The starting design is a 78-residue minibinder whose three helices lie against a mostly helical face of its target, a carrier domain-containing protein from Actinomycetes (possibly just one domain of it). All structures and binding effects described here come from computation, not from laboratory measurement.

Target sequence: MTELETELCELFGEVLGVPGIEPEDHFFDLGGHSLLASKLVKQVHERYGVRVTLRSFYEDPTARAVAQHLDQAA

Starting binder: MTRDERILAFMKENGITKEDIEALYTLFKEIRPFWRRLLLEAKGAGADGDDYKMLRRRFFSAKANHELLGHLLKLLAQ

In silico complex, binder last:
């Protein structure tokens, strides 16, 4: 698990209020919903300067996938 | 505080706008039938295990989100 994946798992956990998020955990299986997803992508933009669209997030809503988006934008 | 009031407060606190709700509603118009199709295909093939239960959760989550977003658009139009 990369350092970026670790940071994003922590962010997922903060948004969802759930400890122990793994990089492959699906946001909507863990109690996520559309408003929390909006909060998440806004916080990703705030912390990393990268806009992950809601459409792309919903295609693979995992910390691993968000980390890949951030790596591709770097 | 009512549910609607809590949701509006959450939106204000997190910078979530009417335009964000409109975009989510448009997205869920695509997501809900996508998960419905996958669920129906799995049911027709006789699936009944953990993968099927996951498809049910994702479909019903998408359905509930779509309905909530529609409600919020009506509330925000007032």
């Amino acid at each position: 698990m990369t350092e970026l994946e670790t940071e994003l798992c922590e962010l997922f956990g903060e948004v969802l209020g759930v400890p122990g998020i793994e990089p492959e955990d699906h946001f909507f299986d863990l109690g996520g919903h559309s408003l929390l997803a909006s909060k998440l992508v806004k916080q990703v933009h705030e912390r990393y300067g990268v806009r992950v669209t809601l459409r792309s997030f919903y295609e693979d809503p995992t910390a691993r996938a968000v980390a890949q988006h951030l790596d591709q934008a770097a | 505080m009512t549910r609607d009031e809590r949701i509006l407060a959450f939106m204000k606190e997190n910078g979530i706008t009417k335009e964000d709700i409109e975009a989510l509603y448009t997205l869920f118009k695509e997501i809900r039938p996508f998960w419905r199709r996958l669920l129906l295909e799995a049911k027709g093939a006789g699936a009944d295990g953990d993968d099927y239960k996951m498809l049910r959760r994702r479909f019903f989550s998408a359905k509930a989100n779509h309905e909530l977003l529609g409600h919020l658009l009506k509330l925000l139009a007032q």

The binder's first helix rests Phe10 on target Leu35, Leu36 and Lys39. Its second lays nonpolar side chains along target Leu54 and Tyr58, flanked by salt bridges to target Lys42 and Arg55. Its third meets target Ser34 and pairs two arginines with target Asp29. This design is the first baseline, which a candidate replaces only by outranking it. Every mutation is in the binder.

## Candidate 1

What happens with Asn14 to Val in the first helix, Ile16 to Gln in the following loop and Leu24 to Phe in the second helix?

Prediction: Computed binding goes down. The original residues touch target Lys39, Ser38, Ser34 and Leu54, but the mutant cannot be placed reliably on the target. Its contacts are therefore unknown, and no single mutation can be blamed.

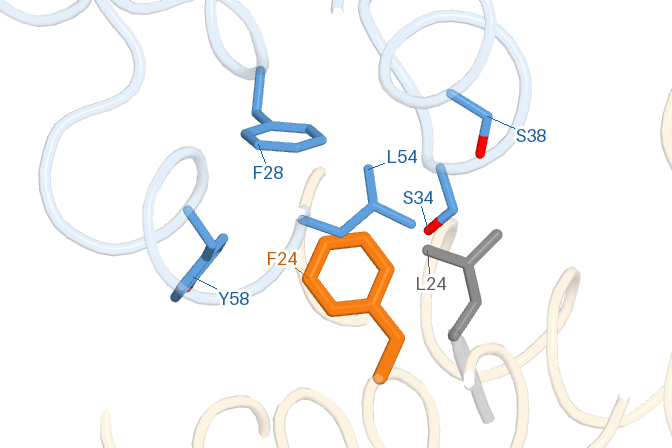
Leu24 to Phe, with the old side chain gray, the new one orange, and target Phe28, Ser34, Ser38, Leu54 and Tyr58 blue. The close-ups each come from a single predicted structure, whose polar contacts are dashed; the text goes by what most predictions agree on, which may be fewer bonds.

## Candidate 2

How does Leu27 to Ile in the second helix fare alongside Asp51 to Glu and Leu72 to Ile in the third?

Prediction: Computed binding holds level, so the baseline stays. Position 27 keeps target Leu54 and Arg55 but loses Tyr58, while binder Ile72 and Ile16 pick up target Leu35. These changes may offset each other. Neither acid at position 51 has a lasting target contact.

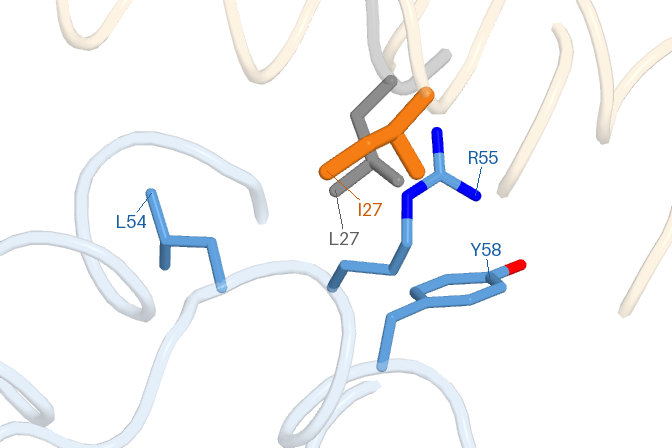
Leu27 to Ile beside target Leu54, Arg55 and Tyr58.

## Candidate 3

What does Leu27 to Ile do alone?

Prediction: It is expected to make little difference, and is not kept. Here both isomers lie against target Leu54, Arg55 and Tyr58, suggesting that this patch accepts either branching pattern.

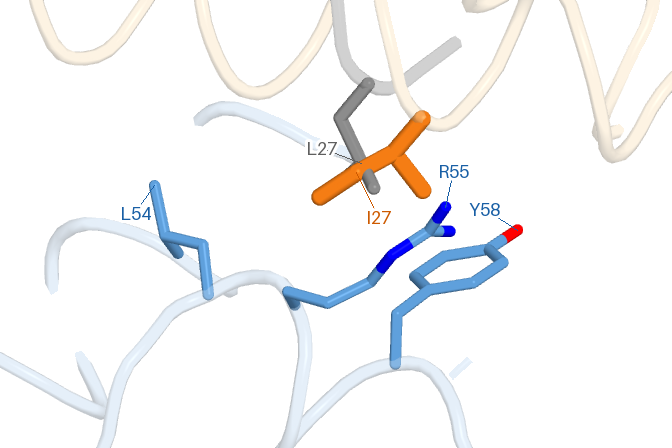
Leu27 to Ile, shown with target Leu54, Arg55 and Tyr58.

## Candidate 4

What follows from Leu24 to Thr, a smaller, more polar side chain?

Prediction: Computed binding hardly moves, and leucine stays. Leucine sits against target Ser34 and Leu54, whereas threonine only grazes those two, Ser38 and Tyr58. Leucine's packing apparently contributes little here.

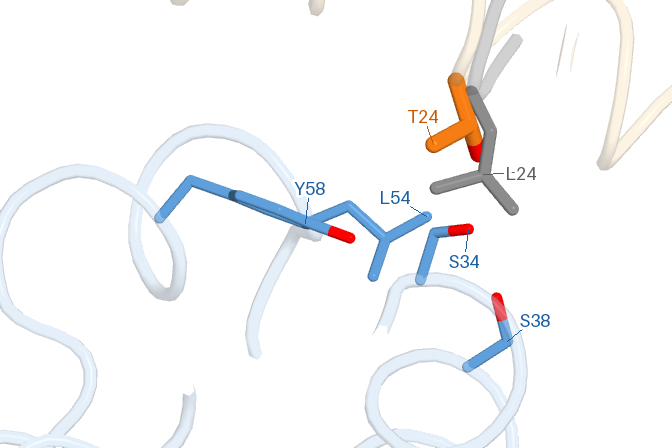
Leu24 to Thr among target Ser34, Ser38, Leu54 and Tyr58.

## Candidate 5

How does the third helix respond to Leu69 to Asn?

Prediction: The mutation is expected to help, and it enters the baseline. Leucine merely rests against target Ser34, while asparagine forms a hydrogen bond with it. An amide probably suits this polar neighbor better than a hydrocarbon does. Elsewhere, binder Met11 gains contact with target Leu35, and binder Ile16 with target Lys42.

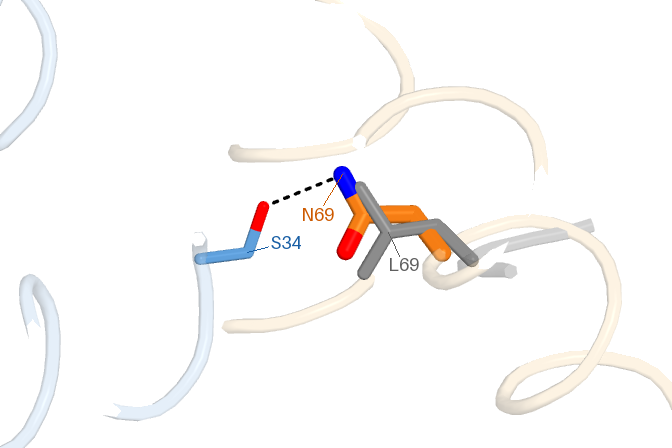
Leu69 to Asn next to target Ser34.

## Candidate 6

What if Asn14 to Asp adds a negative charge to the first helix?

Prediction: Computed binding goes down, so asparagine remains. Aspartate keeps the contact with target Lys39 and adds a salt bridge, while binder Ile16 loses target Lys42. The contacts do not clearly explain the drop, though a salt bridge may fail to repay the cost of stripping water from its charges.

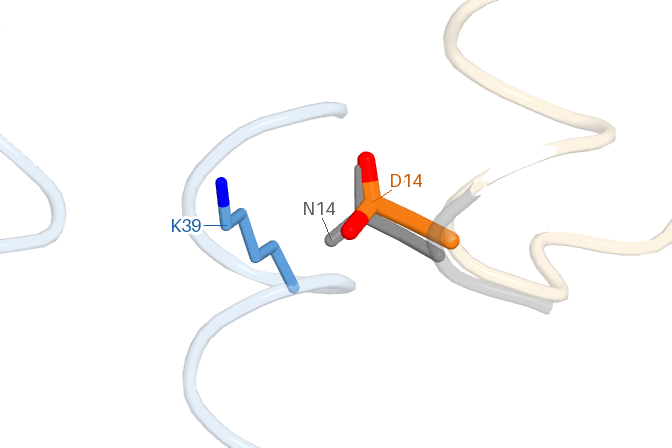
Asn14 to Asp next to target Lys39.

## Candidate 7

What comes of Leu24 to Trp, which puts a large double ring on the second helix?

Prediction: Computed binding goes up sharply, and Trp24 joins Asn69 in the baseline. Tryptophan keeps leucine's contacts with target Ser34 and Leu54 and extends to target Phe28 and Ala37. It also makes hydrogen bonds to target Ser38 and the backbone of target Ser34. The ring likely fills space that leucine and threonine leave open, while its NH suits the polar groups nearby.

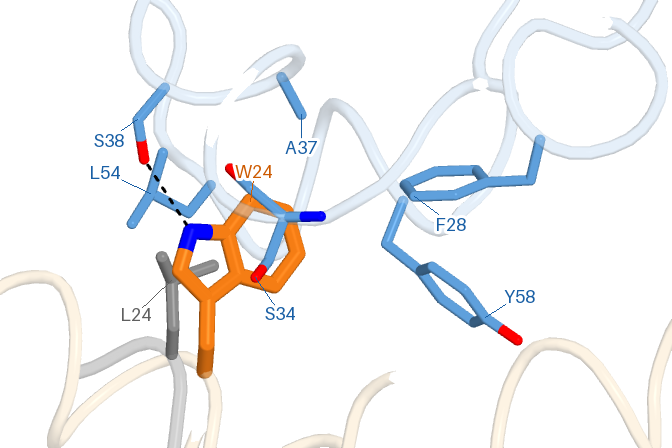
Leu24 to Trp among target Phe28, Ser34, Ala37, Ser38, Leu54 and Tyr58.

## Candidate 8

What is the effect of Ile16 to His in the loop, with Asp20 to Met and Phe28 to Ser in the second helix?

Prediction: The set is expected to hurt badly, and is dropped. His16 retains target Leu35 and Ser38 and adds a hydrogen bond to the latter. However, Met20 gives up the salt bridge to target Lys42, and Ser28 loses target Tyr58. Binder Trp24 also shifts its contacts, losing target Phe28 and the bond to the Ser34 backbone. Any of these losses could contribute.

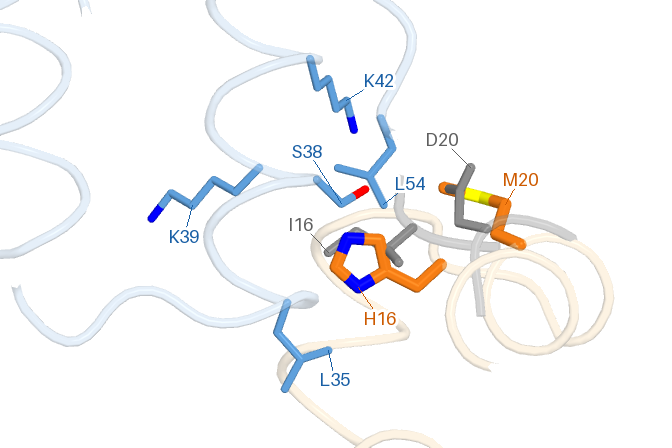
Ile16 to His and Asp20 to Met near target Leu35, Ser38, Lys39, Lys42 and Leu54.

## Candidate 9

How do Leu27 to Ile and Leu72 to Ile fare when joined by Ile31 to Ala in the second helix?

Prediction: Computed binding goes up, and all three pass into the baseline. Position 27 adds target Leu54 to its contacts with Arg55 and Tyr58. Ala31 still touches target Tyr58, and Ile72 still touches target Leu35. Binder Trp24 now reaches target Tyr58, and binder Phe28 meets the target's own Phe28. The smaller alanine may let the helix settle closer, but no candidate tests it alone.

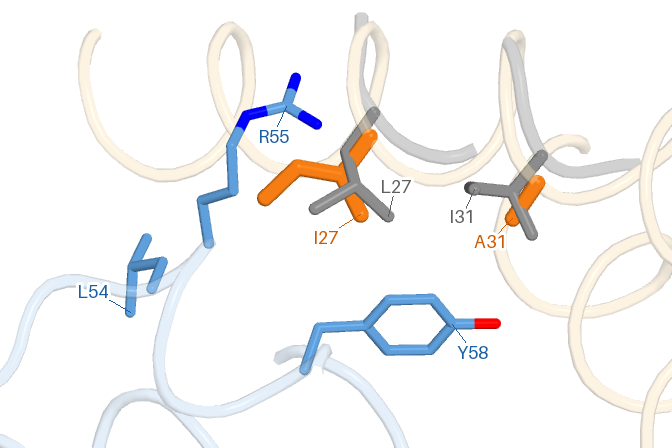
Leu27 to Ile and Ile31 to Ala beside target Leu54, Arg55 and Tyr58.

## Candidate 10

What about Ile21 to Met, a longer, more flexible side chain on the second helix?

Prediction: Computed binding is about the same, so isoleucine stays. Methionine packs against target Leu35, which isoleucine only brushes. Several binder residues already cover that leucine, so another may add little.

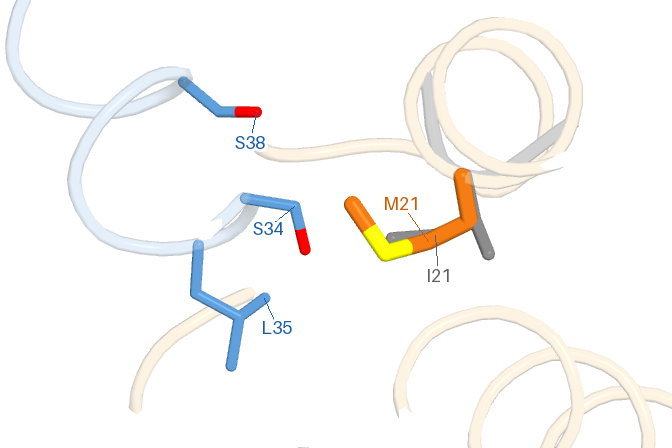
Ile21 to Met near target Ser34, Leu35 and Ser38.

## Candidate 11

What happens when Asn14 to Tyr and Ala31 to Tyr accompany Ile16 to Val?

Prediction: No real change is expected, and the baseline stands. Tyr14 keeps target Lys39, while Tyr31 keeps target Tyr58 and adds a hydrogen bond to target Glu59. The shorter Val16 loses target Leu35, and the two chains' Phe28 residues part. Gains and losses may cancel.

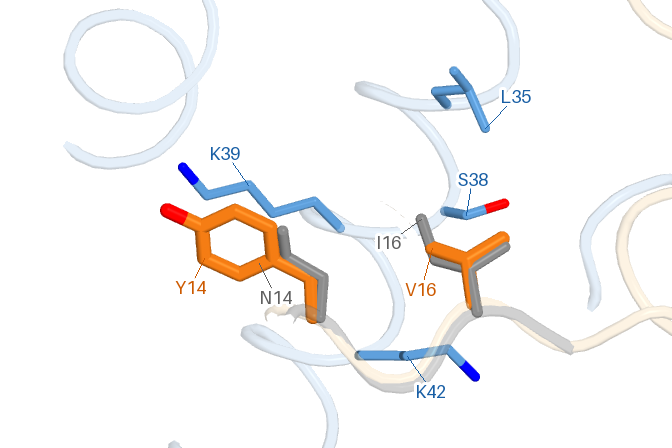
Ile16 to Val and Asn14 to Tyr near target Leu35, Ser38, Lys39 and Lys42.

## Candidate 12

How does Trp24 to Leu combine with Ser61 to His and Leu68 to Phe in the third helix?

Prediction: Together they are expected to hurt, and none is kept. Positions 61 and 68 begin with only glancing contacts. His61 now lies against target Phe28 and hydrogen-bonds to the backbone of target Gly32, while Phe68 covers target Ser34 and Leu35. Yet Leu24 loses both of tryptophan's hydrogen bonds, along with target Phe28, Ala37 and Tyr58, which probably outweighs those additions.

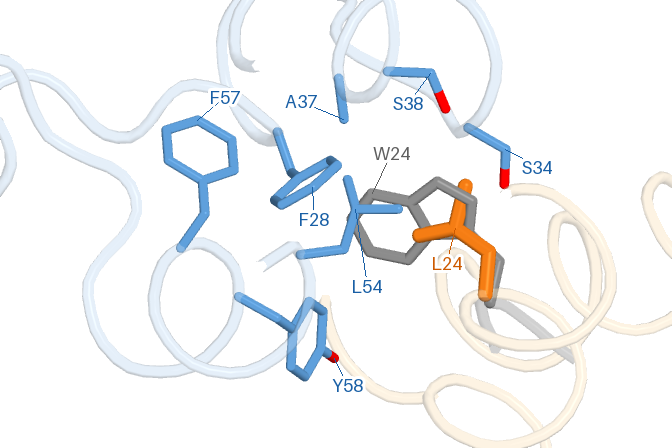
Trp24 to Leu among target Phe28, Ser34, Ala37, Ser38, Leu54 and Tyr58.

## Candidate 13

What does Pro33 to Ile do in the second helix?

Prediction: Computed binding stays roughly where it is, and proline remains. Removing a proline can steady a helix, but neither residue has a persistent target contact, which may be why the swap matters little.

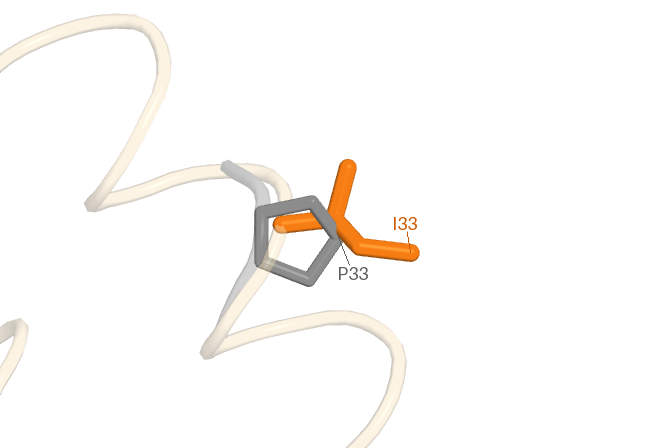
Pro33 to Ile, with no target residue close enough to draw.

## Candidate 14

What if Trp24 to Leu and Ser61 to His come with Asp48 to Asn, in a loop?

Prediction: Computed binding goes down, leaving the baseline in place. Position 48 has no stable target contact either way, and His61 again engages target Phe28 and Gly32. Leu24 holds only target Ser34 and Leu54. Given candidate 7, losing tryptophan is the likeliest cause.

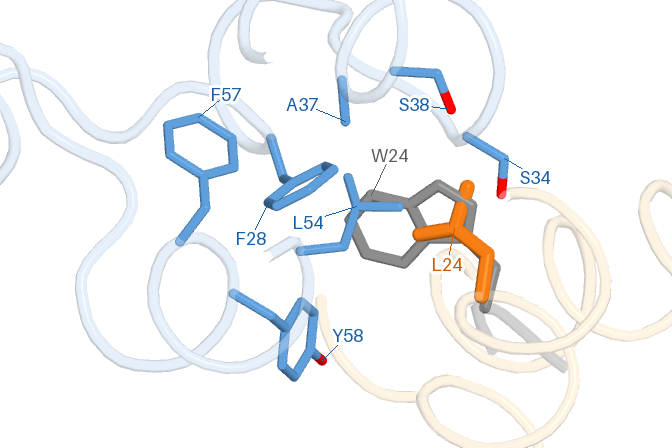
Trp24 to Leu, shown with target Phe28, Ser34, Ala37, Ser38, Leu54 and Tyr58.

## Candidate 15

How does Trp24 to Lys, a flexible and positively charged replacement, perform?

Prediction: It is expected to hurt greatly, so tryptophan stays. No dependable bound arrangement emerges, leaving lysine's contacts unknown. Plausibly, its slender chain cannot replace the ring's packing, and its charge is costly to bury near target Phe28 and Leu54.

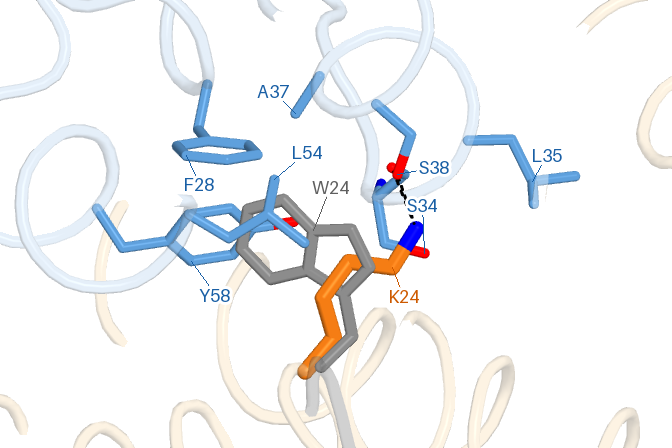
Trp24 to Lys among target Phe28, Ser34, Ala37, Ser38, Leu54 and Tyr58.

## Candidate 16

What results when Arg57 to Gln removes a charge from the third helix?

Prediction: Computed binding is essentially unchanged, and arginine is retained. Arginine forms a salt bridge with target Asp29, which glutamine scarcely reaches. Binder Arg58 also pairs with that aspartate, perhaps making the first bridge dispensable.

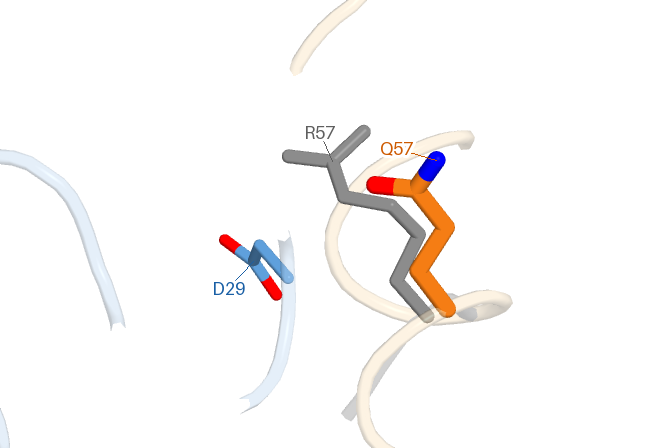
Arg57 to Gln next to target Asp29.

## Candidate 17

What does shortening a third-helix side chain, Leu68 to Val, bring?

Prediction: It is expected neither to help nor to hurt, and is not adopted. Leucine only skims target His33 and Ser34, and valine makes no consistent contact, so there seems to be little to lose.

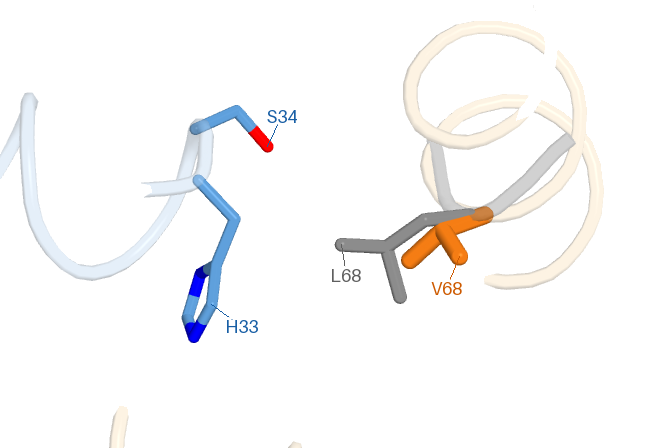
Leu68 to Val near target His33 and Ser34.

## What the predictions favor

The best design overall is candidate 9, with computed binding far above that of the start. It carries Leu24 to Trp, Leu27 to Ile, Ile31 to Ala, Leu69 to Asn and Leu72 to Ile.

Final binder: MTRDERILAFMKENGITKEDIEAWYTIFKEARPFWRRLLLEAKGAGADGDDYKMLRRRFFSAKANHELNGHILKLLAQ

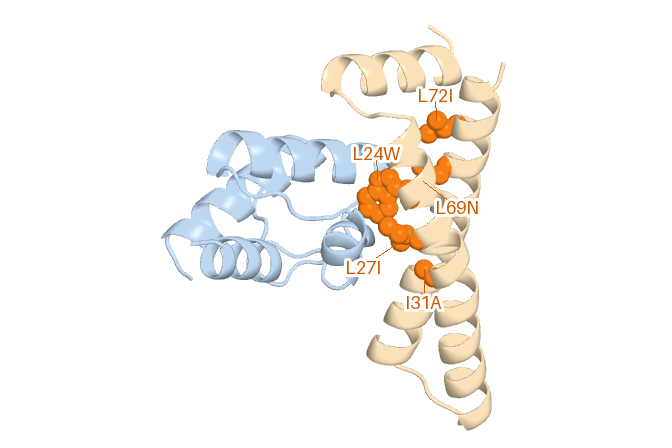
The final complex, with the target pale blue, the binder pale orange and the side chains that differ from the start as orange spheres.

Above all, the predictions favor tryptophan at binder position 24, where it spans target Phe28, Ala37, Leu54 and Tyr58 and hydrogen-bonds to target Ser34 and Ser38. They also favor asparagine at position 69 as a polar partner for target Ser34.

Around these, the preferred design places nonpolar Ile27, Phe28 and Ala31 against target Tyr58, and Ile7, Phe10, Ile16 and Ile72 against target Leu35. Binder Asp20, Glu30 and Arg58 complement the charges of target Lys42, Arg55 and Asp29, respectively, although none of these pairs is tested alone.

The predictions argue against leucine, threonine and especially lysine at position 24, against aspartate at 14, and against combining His16, Met20 and Ser28. An extra contact or salt bridge does not by itself raise computed binding, so additions are best judged with Trp24 and its surrounding packing intact.